Q: What chemical problem does this site pose?

A: The target, an antitoxin VbhA domain-containing protein from Nocardia, presents a mostly helical surface where hydrophobic side chains sit among acidic and polar ones. An antibody Fv has to cover the greasy parts while leaving the polar groups with partners or water. All structures and binding effects here are predicted, not measured.

Q: The target sequence is: MTEPLPISEEFPDLFDGVPEQEQEAVVQVLASHRLDGMTLTREIVAEAIGYATGELSEAEYDQRVADRAATERG

The starting Fv is: VH: EVQLVQSGAEVKKPGESLRISCKGSGYSFSYALFSWVRQMPGKGLEWMGRILLDDSETNYSPSFQGHVTLSADKSISTAYLQWSSLKASDTAIYYCARLDGVNIRPSQSWGQGTLVTVSS VL: DIQMTQSPSSLSASVGDRVTITCRASQSISYFVNWYQQKPGKAPKLLIYATNFLQSGVPSRFSGRLSGTDFTLTISSLQPEDFATYYCQQIFSLPRTFGQGTKVEIK

Computed backbone of the complex, before any changes:
């Protein structure tokens, strides 16, 4: 089985300056979602990076996820 | 928090058809993923297949391919598991599980399980 | 299909013990393993996603690790509510496959 292109190679600018540990965490979790067939958008990746690096708090990230879900429904 | 409610227990005979359901409460996501898991009496968990709510894309375990059908109605956030012809070996508890959207902090909900008993 | 060989099949432990459960993949699958807890009469519960990410609400005494094709679930200090059956599941390829389960019993 061939692994899909790493997310960090699909959105290389979003990972500029992201420490290796946080980059690996983001790639690891989001790649698992993509193997389930879920679509990764640039916004999704950026928000995940923001949470992983501490730029977004847990509460702020949860609100972004909820807002994204609401937008997709409407 | 999302809750999954499965349809009630069923007692059936071999050869009969059956459809069981798994309904999510609260808001639904356009790309929610529903999985079905079988647990035969006293046995472990078996992955049966999954369906993406968005476009009804399915994938089945080879053990269940051709024996069951997965479907969904996204307007009511409901996934279905269906047999056209039940076998006695289908006696088991069937769980649905839902992964809501893409989230770096994973969250998965499970239904309470549906007991299906197939006996002559 | 990818087989997940889980060991041990059961173990007995006391409250406070460190417990380790191992799941070996039949091929390299990177970090694509989930861990589940199931109590009698209840649905399974996702504990750990993609090797080492705890689901919200899961206590930090649970942790996961990968070495080669061996995945481990560790409970650092077993609590009374942790007596259950634990399953690994590979999420690398379709079809998904579970390990056979490990029953953790009170000693």

How are residues named?

A: Numbering is sequential along each chain. HC and LC mark the antibody's heavy and light chains; unmarked residues are the target's.

Q: Tell me whether the HC Leu33→Lys/HC Arg105→Glu/LC Tyr31→Ile variant gains or loses affinity.

A: It is predicted to lose a great deal. In the starting design, HC Leu33 packs against Asp36 and Met38, LC Tyr31 against Gln28, and HC Arg105 forms salt bridges with Glu58 and Asp62. The variant has no reliable pose. Glutamate facing two carboxylates plausibly repels them, but no mutation is isolated.

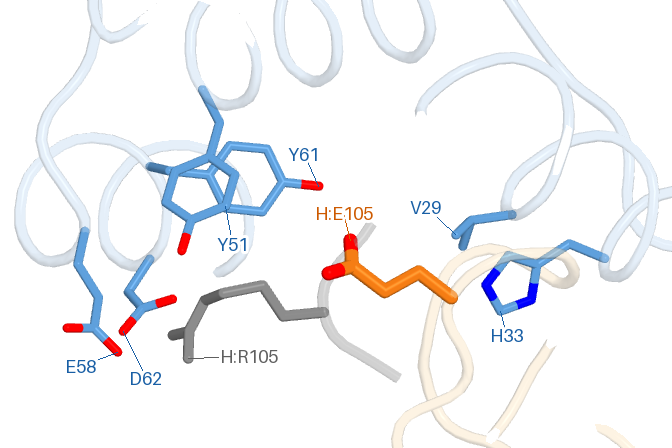
HC Arg105→Glu, overlaid on the earlier pose near Tyr51, Glu58 and Asp62, with the old side chain gray, the new orange and target residues blue. The close-ups each come from a single predicted structure, whose polar contacts are dashed; the text goes by what most predictions agree on, which may be fewer bonds.

Q: Predict the consequence of LC Tyr31→Phe for target engagement.

A: Probably little change. This CDR-L1 ring still meets Gln28 and adds Ala31, while HC Ser30 loses its hydrogen bond to Glu72. The starting design remains the running best.

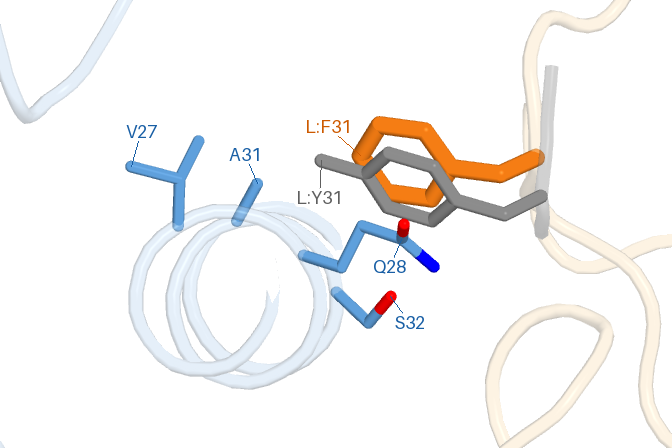
LC Tyr31→Phe beside Gln28 and Ala31.

Q: Would you expect HC Phe29→Ser/HC Arg105→Leu to destabilise the complex?

A: Yes, it is likely destabilised, and its pose is uncertain. HC Phe29 has no consistent target contact to lose, though it may support CDR-H1. Leucine cannot replace the salt bridges of HC Arg105, which makes that mutation a suspect, though an unproven one.

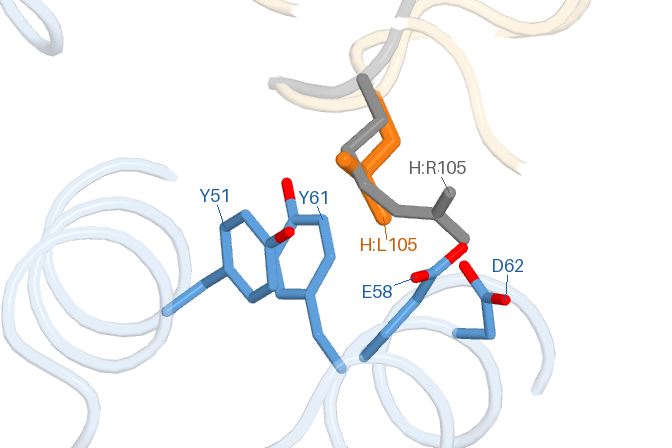
HC Arg105→Leu near Tyr51, Glu58 and Asp62.

Q: Does HC Ser30→Thr/HC Gly101→Leu/HC Asn103→Thr cost us any binding?

A: No, predicted binding improves, making this the running best. In CDR-H3, HC Gly101 only grazes His33 and Met38, whereas leucine packs against His33 and Asp36, perhaps filling empty space. HC Thr103 keeps the backbone hydrogen bond to His33 and the Val65 contact but gives up asparagine's bond to Tyr61. HC Thr30 still bonds to Glu72.

Nearby, HC Arg50 gains a hydrogen bond to the Asp36 backbone and LC Tyr49 one to His33, while HC Leu99 and HC Val102 leave Met38. The credit belongs to the set.

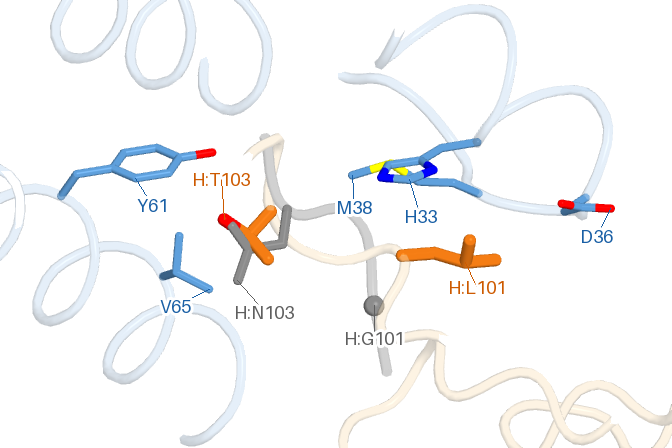
HC Asn103→Thr and HC Gly101→Leu with His33, Asp36, Met38, Tyr61 and Val65.

Q: True or false: HC Ile104→Gly strengthens binding.

A: False; predicted binding weakens, and the running best stands. This CDR-H3 isoleucine nestles among Val29, Leu30, Ala48, Tyr51 and Tyr61, with a backbone hydrogen bond to Tyr61. Glycine yields no dependable pose, presumably because it leaves that hydrophobic pocket empty.

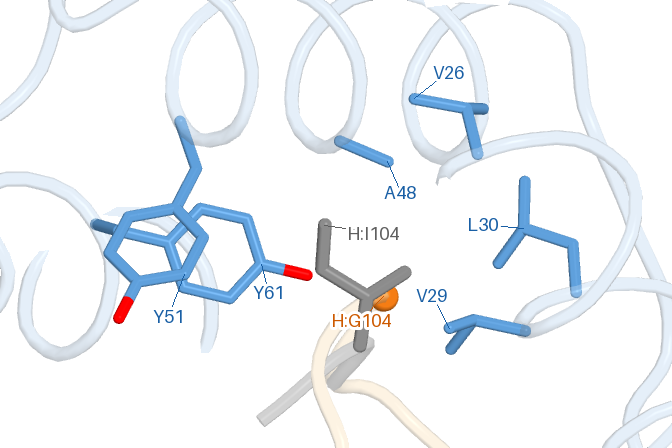
HC Ile104→Gly amid Val29, Leu30, Ala48, Tyr51 and Tyr61.

Q: Does the HC Ser28→Leu variant gain or lose affinity?

A: Neither; predicted affinity is about the same, so it is not kept. A backbone hydrogen bond from CDR-H1 to Arg73 gives way to packing against that residue, apparently an even trade.

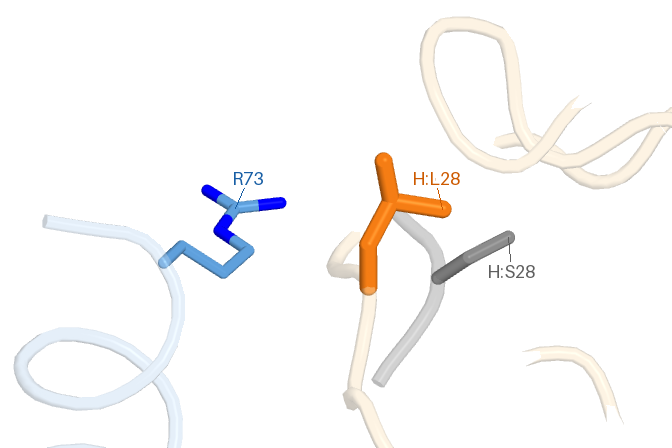
HC Ser28→Leu beside Arg73.

Q: Predict the consequence of LC Leu94→Phe.

A: Probably stronger engagement, and this becomes the running best. The CDR-L3 leucine makes no lasting target contact, and phenylalanine just brushes Leu35. So light a touch hardly explains the gain; the larger ring might also steady the loop.

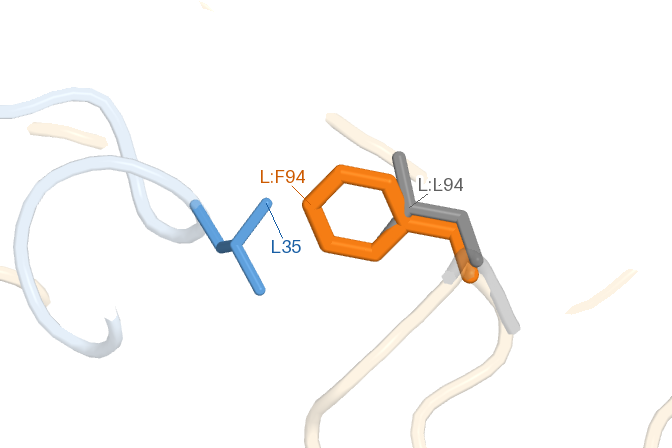
LC Leu94→Phe near Leu35.

Q: Would you expect HC Val102→Gly/LC Phe92→Tyr to destabilise the complex?

A: No, it is likely stabilised, and both mutations carry forward. HC Val102 rests on Val65; glycine instead makes a backbone hydrogen bond to Arg68, which valine also makes in the starting design. Flexibility may help CDR-H3 recover that bond. LC position 92 only skims Leu35 with either ring. Their contributions cannot be separated.

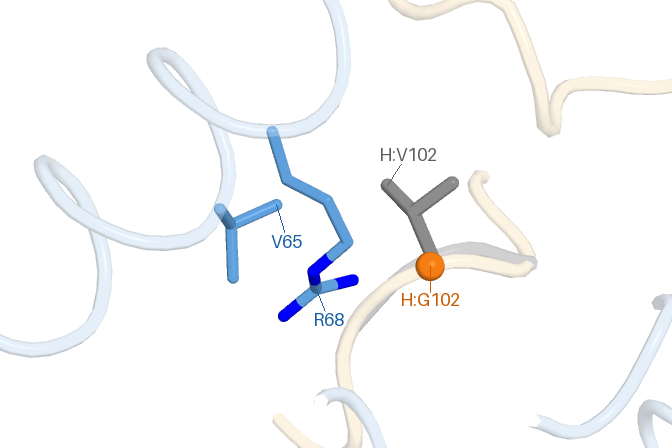
HC Val102→Gly near Val65 and Arg68.

Q: Does HC Leu101→Ser cost us anything?

A: Yes, a large loss of binding is predicted, so leucine stays. In the running best it packs against His33 and Met38, while serine reaches only His33. Small and polar, serine probably leaves the methionine uncovered.

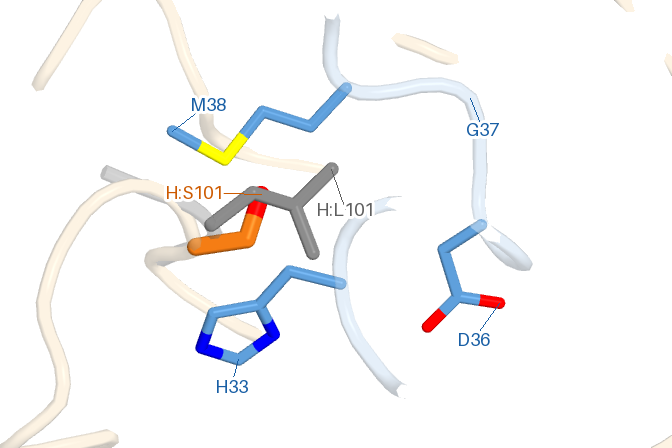
HC Leu101→Ser with His33, Asp36 and Met38.

Q: True or false: HC Phe29→Trp/HC Tyr31→Asn strengthens binding.

A: False; predicted binding is essentially unchanged, and neither is adopted. HC Phe29 now lies against Ala69 and HC Tyr31 against Glu72. Their replacements make only glancing contacts, and HC Thr103 slips off Tyr61. This suggests the CDR-H1 edge is fairly tolerant.

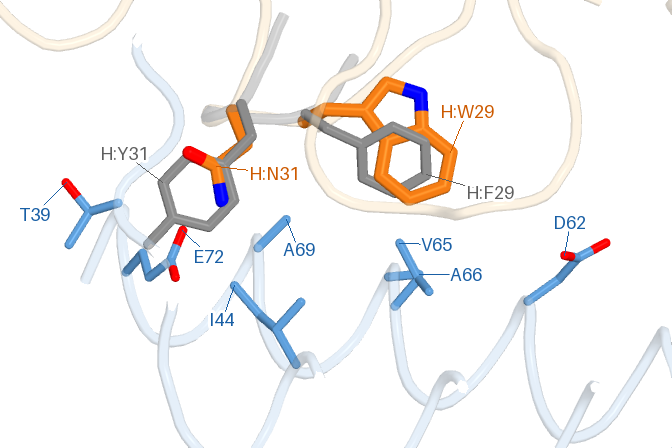
HC Tyr31→Asn and HC Phe29→Trp near Ile44, Val65, Ala69 and Glu72.

Q: Tell me whether the LC Arg96→Pro variant gains or loses affinity.

A: It is predicted to lose affinity and is set aside. The CDR-L3 arginine forms a salt bridge with Asp36 and a hydrogen bond to the Leu35 backbone. Proline can supply neither and may also distort the loop. HC Leu99 picks up Asp36, but contacts with His33, Tyr61 and Val29 are lost elsewhere.

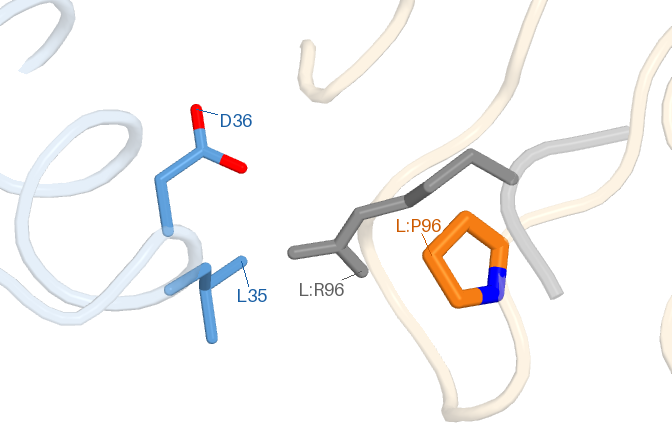
LC Arg96→Pro near Leu35 and Asp36.

Q: Predict the consequence of HC Phe29→Ile/HC Leu101→Ser.

A: Probably much weaker engagement, so the running best holds. Isoleucine trades Ala69 for a faint touch on Arg73, and serine again misses Met38. HC Gly102 loses its bond to Arg68, though HC Arg105 gains one to Tyr51. Since serine alone causes a large predicted drop, it is the likely main cause.

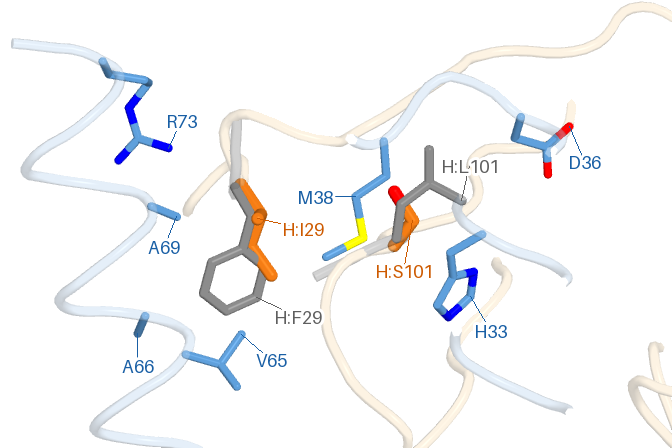
HC Leu101→Ser and HC Phe29→Ile with His33, Met38, Ala69 and Arg73.

Q: Would you expect HC Thr30→Ser/HC Thr103→Ser/LC Phe94→Leu to destabilise the complex?

A: Yes, it is likely destabilised, and none is kept. HC position 30 makes the same faint contacts either way. HC Ser103 retains His33 and Val65 but loses Tyr61, and LC Leu94 withdraws from Leu35 and Asp36. Hydrogen bonds from LC Ala50 to Gln28 and LC Arg96 to Leu35 also disappear. Undoing the earlier gain at LC position 94 may account for part of this.

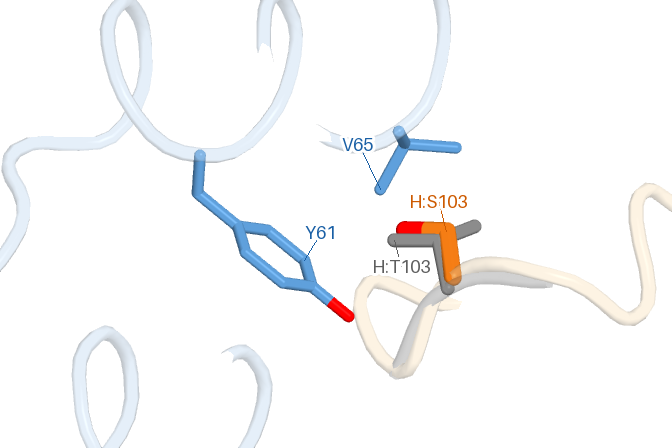
HC Thr103→Ser beside Tyr61 and Val65.

Q: Does HC Leu52→Ile cost us binding?

A: No, predicted binding holds, but without a gain leucine stays. Both isomers pack against Gly37 from CDR-H2, so the branching seems to matter little. HC Thr103 loses its Tyr61 contact.

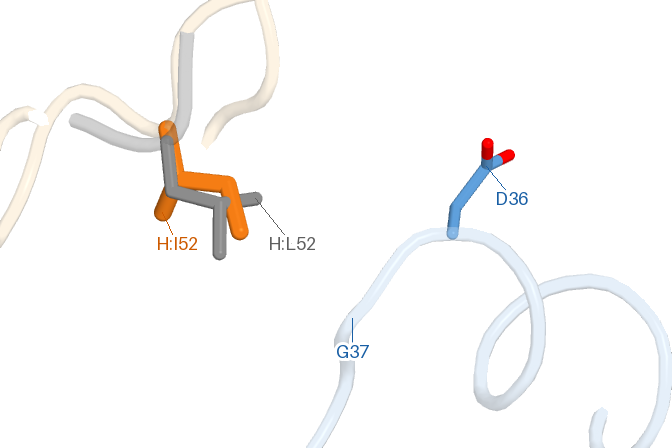
HC Leu52→Ile near Asp36 and Gly37.

Q: True or false: LC Tyr31→Phe strengthens binding in the current running best.

A: True, predicted binding improves, and the mutation is kept. Both rings pack against Gln28 and Ala31, and HC Thr103 again leaves Tyr61, so the contacts do not explain the gain. The same mutation is neutral in the starting design, suggesting that its value depends on the surrounding sequence.

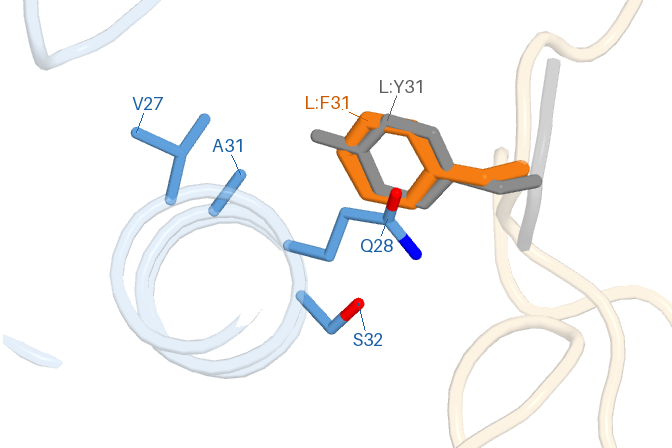
LC Tyr31→Phe with Val27, Gln28, Ala31 and Ser32.

Q: Which design is best overall?

A: That last variant, predicted to bind far better than the start, with a confidently modelled interface. It carries HC Ser30→Thr/HC Gly101→Leu/HC Val102→Gly/HC Asn103→Thr/LC Tyr31→Phe/LC Phe92→Tyr/LC Leu94→Phe.

Its sequence is: VH: EVQLVQSGAEVKKPGESLRISCKGSGYSFTYALFSWVRQMPGKGLEWMGRILLDDSETNYSPSFQGHVTLSADKSISTAYLQWSSLKASDTAIYYCARLDLGTIRPSQSWGQGTLVTVSS VL: DIQMTQSPSSLSASVGDRVTITCRASQSISFFVNWYQQKPGKAPKLLIYATNFLQSGVPSRFSGRLSGTDFTLTISSLQPEDFATYYCQQIYSFPRTFGQGTKVEIK

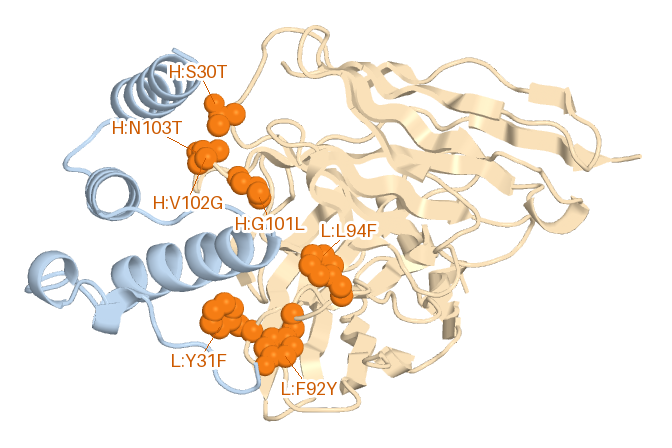
The final complex, with the target pale blue, the binder pale orange and side chains that differ from the start as orange spheres.

Q: What does this target want from a binder?

A: The predictions favor substantial hydrophobic side chains in CDR-H3: HC Leu101 over His33 and Met38, and HC Ile104 in the pocket between Val29 and Tyr61. Between them, HC Gly102 and HC Thr103 offer backbone hydrogen bonds to Arg68 and His33, though neither is tested alone.

They favor arginine opposite the acidic groups: LC Arg96 at Asp36 and, on less direct evidence, HC Arg105 at Glu58 and Asp62. Phenylalanine is preferred at LC position 94 and, depending on context, LC position 31. The untested aromatics LC Phe32, LC Tyr49 and LC Phe53 cover the helix from Ala25 to Leu35.

The changes tried at HC positions 28, 31 and 52 make little predicted difference. What the predictions disfavor is shrinking the two hydrophobic anchors or removing the positive charges that face the target's carboxylates.